The target was a putative pterin-4-alpha-carbinolamine dehydratase from Actinomycetota.

Target sequence: MHHFNSGWFNVNVTSVGEEENGGGTTLAGWAEDAAGLHRDFQFSDFTTAWRFMGLVATAAERTDHHPDWSNSYNQVSITLISHDVGKVTGRDRRLAALIDEIHHTVSVEDR

Starting nanobody, numbered sequentially along the chain: QVQLQESGGGLVQAGSSLRLACAATGSIESFDEVGWYRQAPGKQRGMVAIILPFGWLGYADSVKGRFTISRDNAKNTVYLQMNSLKPEDTATYYCHAWALRDIDGEIRLYQYWGQGTQVTVSS

Modelled complex:
């Protein structure tokens, strides 16, 4: 098993989504500071940005953990922090990884 | 468990209409995105039309105004109505879905593809 996937066997390709496994398994692209985990995303157009946001919103509802985020046309800015404890926790890191997986999948399919 | 099966493709003349259907063995309400992709020879597979959470619909620019995606939960089927077909619409059309599923307490993104149905539009 030599895919980049973490402890989950991820759908990563078109047939069963090979390559998708906890996208950003190292959380590359996220910057951590006292205010949280931060990442900005850019897409080709608003439709693609909104598709990404719709999937992230669904993930947030199912994990009961929601980002602080904003959208301007084709850009989405996301901050993750556990407001109940005022710091980054495992919940934030798990949602970040899932957001990265969604981002990767949306970006591949949008080409 | 989950399987997607397309039907409704064929050979038609430009200007004609076709309706593709994608039957699912699981409930289509359990999908967080469902839709249609297509791939012409020598090209990458591209999005055609999708249904996102909360009823939002997305269409590729090349098909806006001509194609309509819908679903019928009672028949567990997703449809693509294709009007004013052009030779450029010639491709294999694939049903596609994503689902965020909770497996053993972990939420993961799963991707499902149908086998494809051929649409050929002659001039």
């Amino acid at each position: 098993m030599h895919h980049f996937n973490s402890g989950w066997f991820n759908v990563n390709v078109t047939s069963v989504g090979e390559e998708e496994n906890g996208g950003g398994t190292t959380l590359a692209g996220w910057a951590e500071d006292a205010a949280g985990l931060h990442r900005d995303f850019q897409f080709s157009d608003f439709t693609t940005a909104w598709r990404f946001m719709g999937l992230v919103a669904t993930a947030a509802e199912r994990t009961d953990h929601h980002p602080d985020w904003s959208n301007s046309y084709n850009q989405v800015s996301i901050t993750l922090i556990s407001h109940d404890v005022g710091k980054v926790t495992g919940r934030d890191r798990r949602l970040a990884a899932l957001i990265d997986e969604i981002h990767h999948t949306v970006s591949v399919e949008d080409r | 468990q989950v399987q997607l099966q397309e039907s409704g493709g064929g050979l038609v003349q430009a200007g004609s209409s076709l309706r593709l259907a994608c039957a699912a063995t699981g409930s289509i309400e359990s999908f967080d995105e469902v839709g249609w992709y297509r791939q012409a020879p020598g090209k990458q597979r591209g999005m055609v039309a999708i249904i996102l959470p909360f009823g939002w619909l997305g269409y590729a620019d090349s098909v806006k105004g001509r194609f309509t995606i819908s679903r019928d939960n009672a028949k567990n089927t997703v449809y693509l109505q294709m009007n004013s077909l052009k030779p450029e619409d010639t491709a294999t059309y694939y049903c596609h879905a994503w689902a965020l599923r909770d497996i053993d307490g972990e939420i993961r993104l799963y991707q499902y593809w149908g086998q494809g149905t051929q649409v050929t539009v002659s001039s």

All structures and effects on binding here were computed predictions, plausible estimates rather than measurements.

## Trial 1: positions 50 and 109

The starting nanobody served as the first template, with edits Ile50 to Val in CDR2 and Leu109 to Ile in CDR3. Ile50 had rested on target Arg51, and Leu109 on target Glu101, Ile102 and Thr105. The pair appeared inconsequential for predicted binding and was not kept. Val50 only grazed target Arg51, while Ile109 traded target Thr105 for Leu98, perhaps an even exchange.

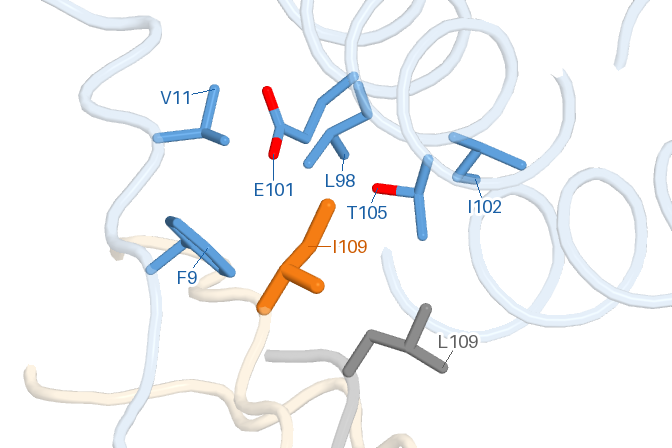
Leu109 to Ile near target Leu98, Glu101, Ile102 and Thr105, with the old side chain gray, the new orange and target residues blue. Here and below, any dashes link polar atoms that lie close in one sampled model; only those that persist from model to model count as bonds in the text.

## Trial 2: positions 32, 54 and 109

The edits were Asp32 to Phe in CDR1, Phe54 to Tyr in CDR2 and Leu109 to Ile. Asp32 had formed a salt bridge with target Arg62, Phe54 had touched target Ala57, and Leu109 sat as before. With these, the binder likely ranked far below the template. No reliable pose emerged, so blaming the lost charge pair was only a guess.

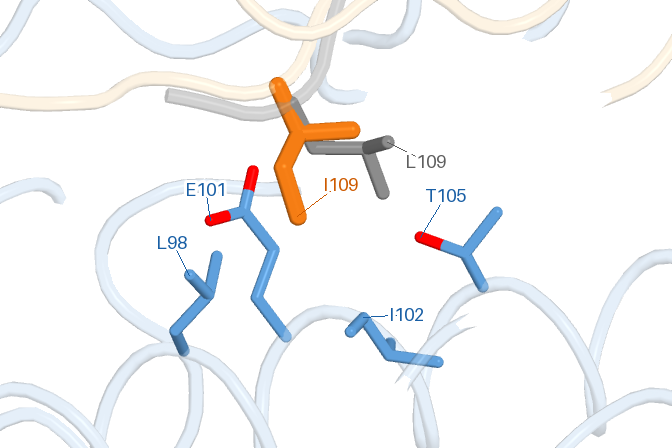
Leu109 to Ile, overlaid on the template's pose, near target Glu101, Ile102 and Thr105.

## Trial 3: positions 33, 52 and 109

Glu33 to Trp in CDR1 and Leu52 to Glu in CDR2 joined Leu109 to His. Both Glu33 and Leu52 had lain against target Arg51, the glutamate forming a salt bridge. Afterward, the binder was expected to show a large loss in affinity. Its placement was uncertain; removing a salt bridge and making two hydrophobic contacts polar could each have contributed.

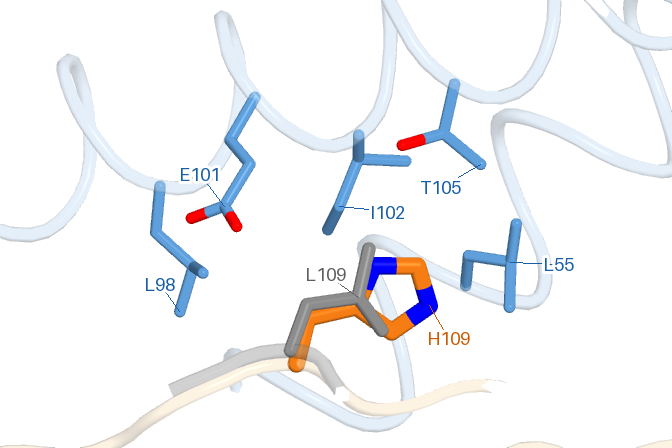
Leu109 to His near target Glu101, Ile102 and Thr105.

## Trial 4: positions 100 and 108

Two CDR3 edits came together, Leu100 to Phe and Arg108 to Leu. Leu100 had touched target Thr58, Ala59 and Leu98, and Arg108 target Trp8. Placed in the template, they left predicted binding where it was and were dropped. Phe100 added packing on target Arg62 and Ile102, but Leu108 merely brushed target Val13, so gains and losses may have cancelled.

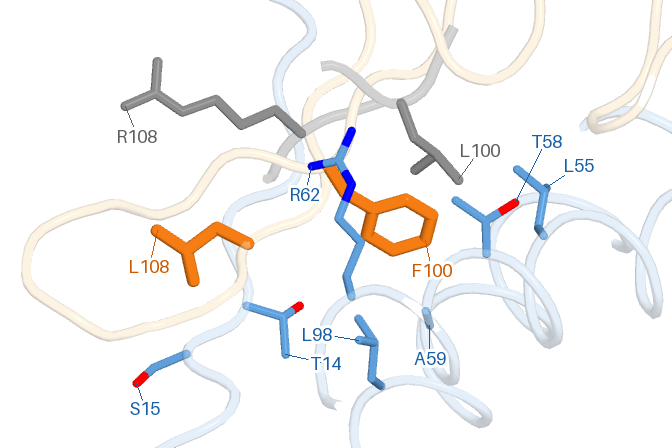
Leu100 to Phe and Arg108 to Leu, with target Thr58, Ala59, Arg62 and Leu98.

## Trial 5: positions 29, 56 and 107

The edits were Glu29 to Ser in CDR1, Trp56 to Gln in CDR2 and Ile107 to Leu in CDR3. Glu29 had no stable contact, Trp56 had covered target Thr47 and Trp50, and Ile107 target Arg62 and Thr63. The set appeared beneficial to predicted binding and became the template. Ser29 stayed free and Gln56 skimmed target Trp50. Leu107 reached target Ala59, Arg62 and Leu98, plausibly a better hydrophobic fit, though its share was not isolated.

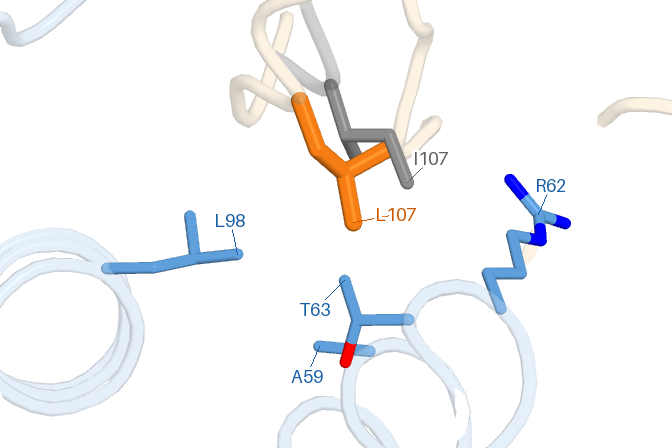
Ile107 to Leu among target Ala59, Arg62, Thr63 and Leu98.

## Trial 6: positions 33, 107 and 111

Glu33 to Met and Leu107 to Phe altered the partners of target Arg51 and of the Ala59 patch, respectively. Gln111 to Leu replaced a CDR3 residue loosely near target Thr105 and Glu109. With these, the binder likely ranked below the template. Leu111 packed on both neighbors, but Met33 could not form a salt bridge and Phe107 lost target Ala59 and Leu98, losses that probably weighed more.

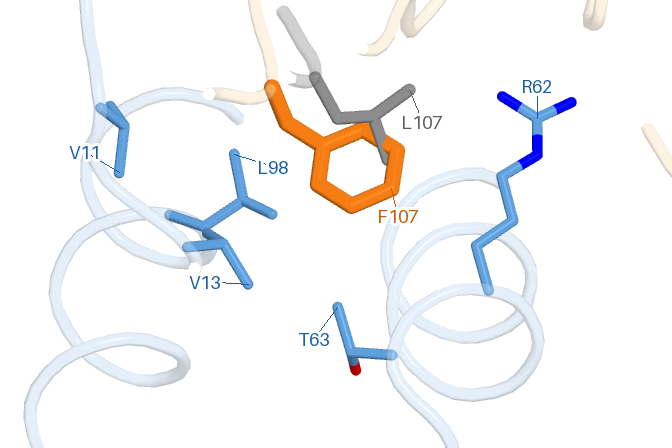
Leu107 to Phe, with the old binder overlaid on the new pose, near target Arg62, Thr63 and Leu98.

## Trial 7: positions 50, 109 and 112

The edits were Ile50 to Leu, Leu109 to His and Tyr112 to Asp. Ile50 had touched target Arg51, Leu109 target Leu55, Ile102 and Thr105, and Tyr112 faintly target Asn10. Afterward, the binder was expected to lose affinity. Leu50 kept its contact, Asp112 hydrogen-bonded to target Ser6, and His109 paired backbones with target Phe9. The new bonds apparently did not repay the lost packing on the helices.

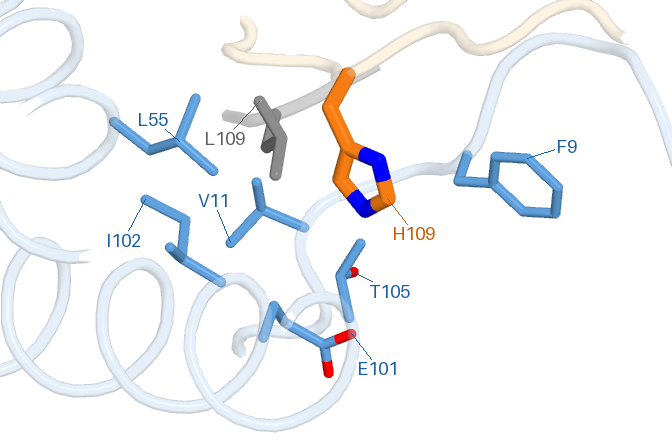
Leu109 to His near target Phe9, Leu55, Ile102 and Thr105.

## Trial 8: positions 52, 102 and 110

Leu52 to Tyr came with Asp102 to Phe and Tyr110 to Val in CDR3. Leu52 had leaned on target Arg51 and Tyr110 on target Asn12, while Asp102 had no lasting partner. Together they shifted predicted binding favorably and formed the next template. Tyr52 lay against target Arg51 and Phe102 against target Arg62, while Val110 lost contact. Aromatic rings often suit arginine's flat charged group, one possible explanation.

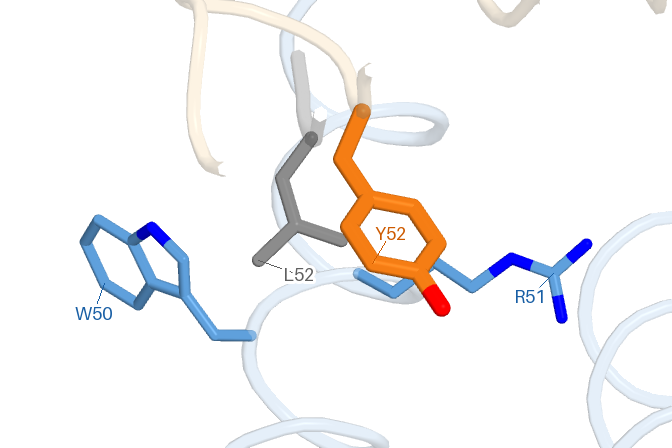
Leu52 to Tyr beside target Trp50 and Arg51.

## Trial 9: positions 52, 106 and 108

Tyr52 to Leu removed the ring from target Arg51. It came with Glu106 to Leu and Arg108 to Thr, at CDR3 residues lightly touching target Arg94 and Val13 to Ser15, respectively. The set appeared strongly detrimental to predicted binding. Leu52 met target Trp50 and Arg51, Leu106 held nothing, and Thr108 touched target Val13. These contacts did not explain so large a drop.

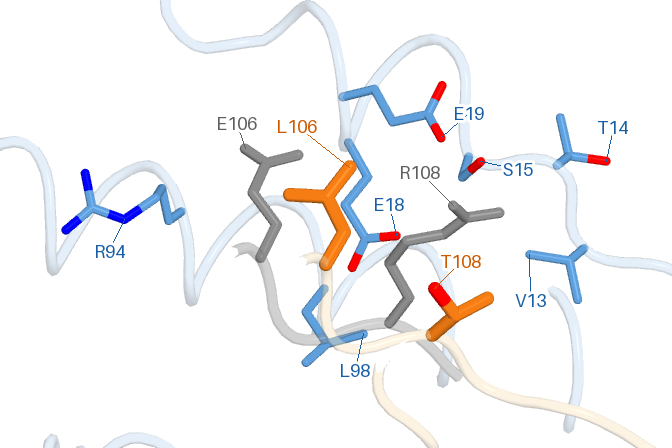
Arg108 to Thr and Glu106 to Leu, with target Val13, Thr14, Ser15 and Arg94.

## Trial 10: positions 33, 53 and 54

The edits were Glu33 to Ile, Pro53 to Val and Phe54 to Val. Glu33 had paired with target Arg51, while the two CDR2 residues had covered target Gly54, Leu55 and Ala57. With these, the binder likely ranked below the template. Ile33 and Val53 both touched target Leu55, and Val54 made only glancing contacts. The missing salt bridge and thinner packing were plausible causes.

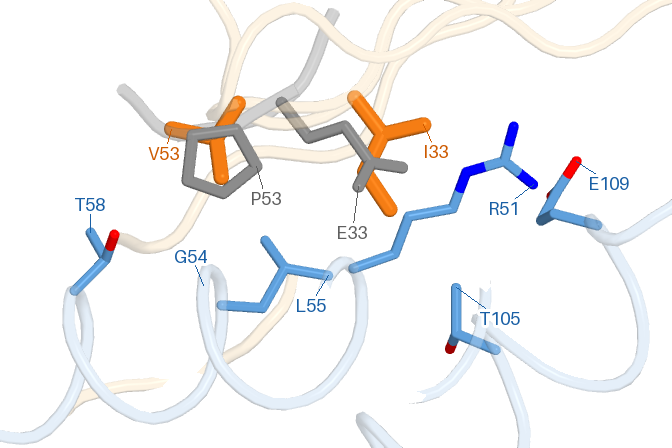
Pro53 to Val and Glu33 to Ile near target Arg51, Gly54 and Leu55.

## Trial 11: positions 100, 108 and 111

Leu100 to Phe and Arg108 to Leu returned, with Gln111 to His. Leu100 had packed on target Thr58, Ala59 and Leu98; the others had grazed target residues including Val13 and Asn10, respectively. Afterward, the binder was expected to show a large loss in affinity. Phe100 spread to target Leu55 and Ile102, Leu108 met target Val13, and His111 stayed peripheral. Binder Leu109 left target Ile102 and Thr105, possibly the costly change.

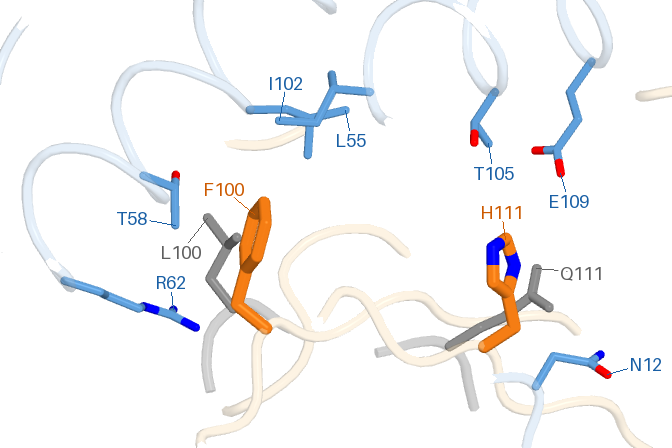
Leu100 to Phe and Gln111 to His, with target Leu55, Thr58, Ile102 and Thr105.

## Trial 12: position 109

Leu109 to Ile was tried alone, where leucine had contacted target Ile102 and Thr105. Placed in the template, it shifted predicted binding very unfavorably. Ile109 touched target Phe9, Leu98, Glu101 and Ile102 but not Thr105, and binder Leu107 left target Thr63. Branching nearer the backbone may have unsettled the loop, although the neutral first trial suggested that the cost depended on surrounding residues.

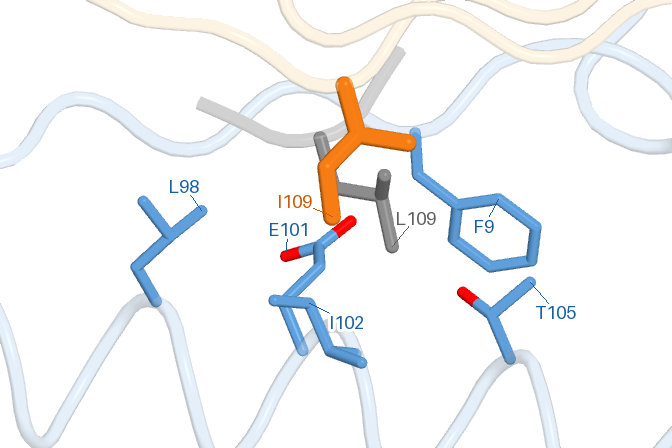
Leu109 to Ile among target Phe9, Leu98, Glu101, Ile102 and Thr105.

## Trial 13: positions 53 and 100

Pro53 to Asn accompanied Leu100 to Phe. Pro53 had rested on target Gly54 and Leu55, and Leu100 on target Thr58, Ala59 and Leu98. The pair appeared beneficial to predicted binding and was carried forward. Asn53 hydrogen-bonded to the backbone of target Trp50. Phe100 added target Leu55 and Ile102 but gave up a backbone hydrogen bond to target Arg62. The ring had brought no net gain in earlier combinations, so Asn53 or the retained Arg108 may have mattered.

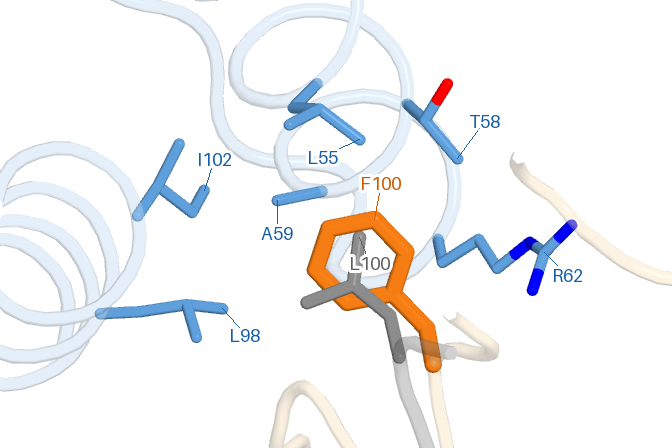
Leu100 to Phe among target Leu55, Thr58, Ala59, Leu98 and Ile102.

## Trial 14: positions 32, 98 and 109

The edits were Asp32 to Pro, Trp98 to Phe in CDR3 and Leu109 to Asp. Asp32 had paired with target Arg62, Trp98 had touched target Thr105, and Leu109 target Ile102 and Thr105. With these, the binder likely ranked far below the template. No dependable pose was found. Losing a salt bridge and putting a charge on a hydrophobic patch were both suspects.

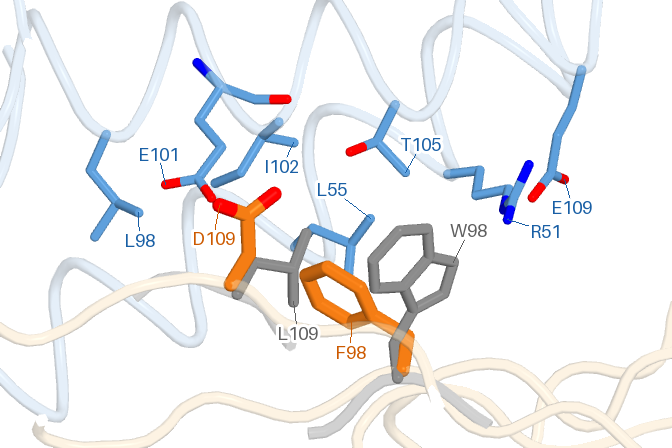
Leu109 to Asp and Trp98 to Phe, overlaid on the template's pose, near target Glu101, Ile102 and Thr105.

## Trial 15: positions 33, 100 and 108

Glu33 to Ala and Arg108 to Leu replaced salt-bridge partners of target Arg51 and Glu101, and Phe100 to Leu shrank the residue spanning target Leu55 and Ile102. Afterward, the binder was expected to show a steep loss in affinity. It docked differently, with Ala33 free, Leu100 on only target Ala59 and Leu98, and Leu108 on target Asn12 and Val13. Probably too many anchors went at once.

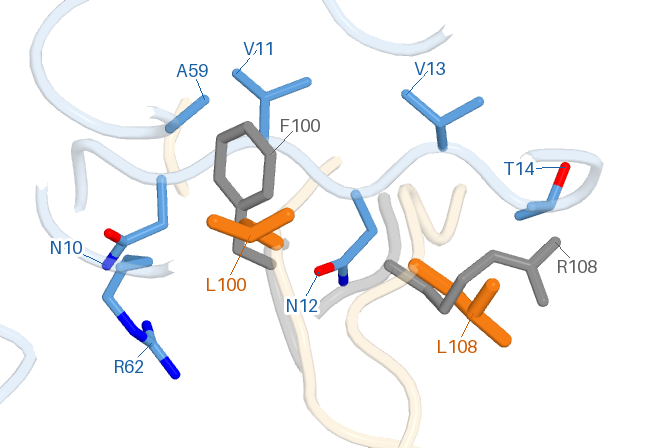
Phe100 to Leu and Arg108 to Leu, with the old binder overlaid on the new pose, near target Asn12, Val13, Ala59 and Arg62.

## Trial 16: positions 33, 50 and 107

The edits were Glu33 to Asp, Ile50 to Phe and Leu107 to Phe. Glu33 and Ile50 had contacted target Arg51, and Leu107 target Ala59, Arg62, Thr63 and Leu98. Together they shifted predicted binding sharply for the worse. In a different pose, Asp33 hydrogen-bonded to target Thr58, Phe50 met target Trp50 and Arg51, and Phe107 again lost target Ala59 and Leu98. Aspartate may have been too short to preserve the salt bridge.

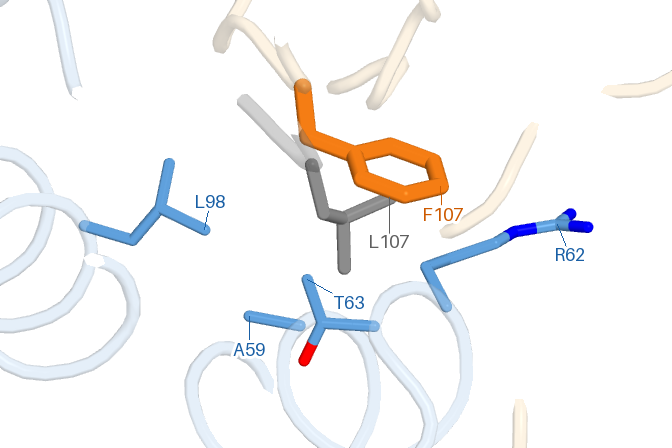
Leu107 to Phe near target Ala59, Arg62, Thr63 and Leu98.

## Trial 17: position 98

The single edit Trp98 to Leu replaced a binder residue resting on target Thr105. It appeared beneficial to predicted binding and entered the template. Binder Leu98 touched both target Leu55 and Thr105, and binder Leu109 gained a backbone hydrogen bond to target Glu101. The smaller side chain presumably let CDR3 settle more snugly.

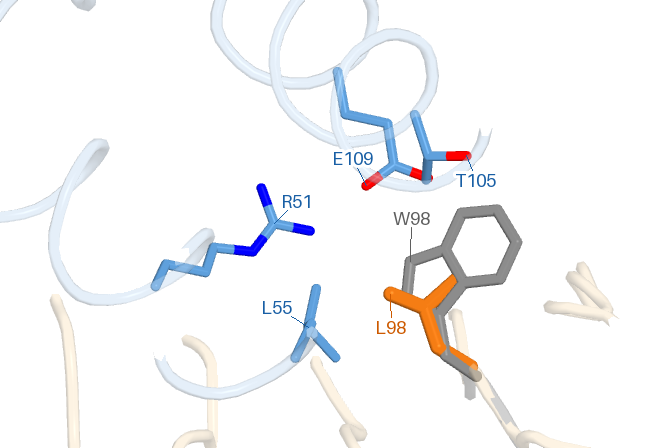
Trp98 to Leu near target Leu55 and Thr105.

## Trial 18: position 102

Phe102 to Leu changed a binder residue that by then only brushed target Arg62. With it, the binder likely ranked alongside the template, which was retained. Leu102 made no stable contact, suggesting that the ring contributed little at this stage.

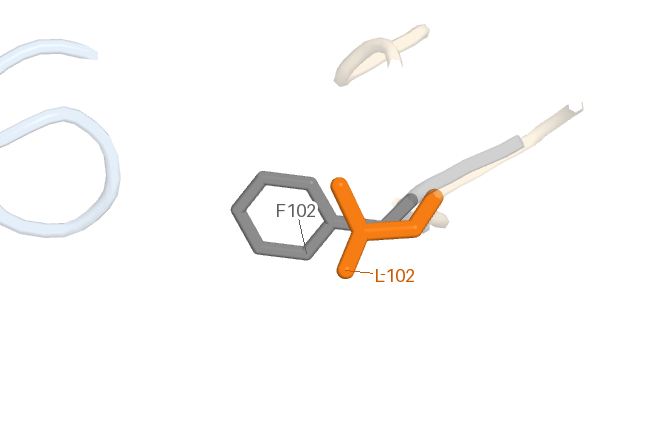
Phe102 to Leu, with the old binder overlaid on the new pose and no target residue close enough to draw.

## What the target wanted

The best design came from trial 17 and also carried the edits of trials 5, 8 and 13. It was predicted to bind far better than the start, with a confidently modelled interface.

Final sequence: QVQLQESGGGLVQAGSSLRLACAATGSISSFDEVGWYRQAPGKQRGMVAIIYNFGQLGYADSVKGRFTISRDNAKNTVYLQMNSLKPEDTATYYCHALAFRFIDGELRLVQYWGQGTQVTVSS

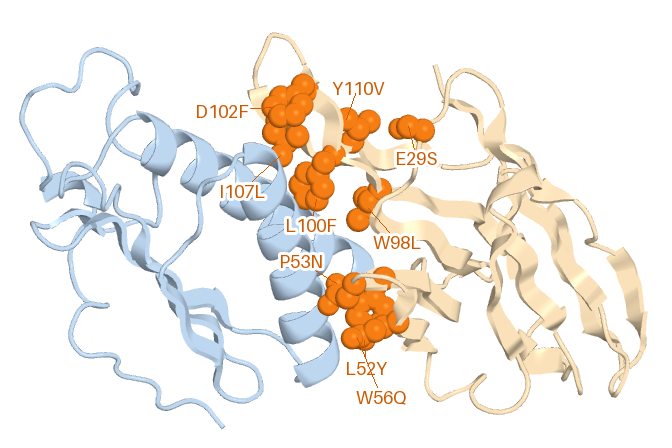
The final complex, with the target pale blue, the binder pale orange and side chains differing from the start as orange spheres.

The predictions favored hydrophobic CDR3 side chains against the target's helices. Binder Leu98, Phe100, Leu107 and Leu109 together covered target Leu55, Ala59, Leu98, Ile102 and Thr105. Shape counted, since single edits favored leucine over tryptophan at binder position 98 and over isoleucine at 109.

Around this core, the favored design paired binder Asp32 with target Arg62, binder Glu33 with target Arg51, and binder Arg108 with target Glu101. Binder Tyr52 laid a ring against target Arg51, binder Asn53 and Gln56 hydrogen-bonded to target Trp50, and binder Tyr37 and His96 did so to target Glu109.

The predictions disfavored every variant that replaced binder Asp32 or Glu33, put phenylalanine at 107, or put a polar residue at 109, although each of those edits came with others.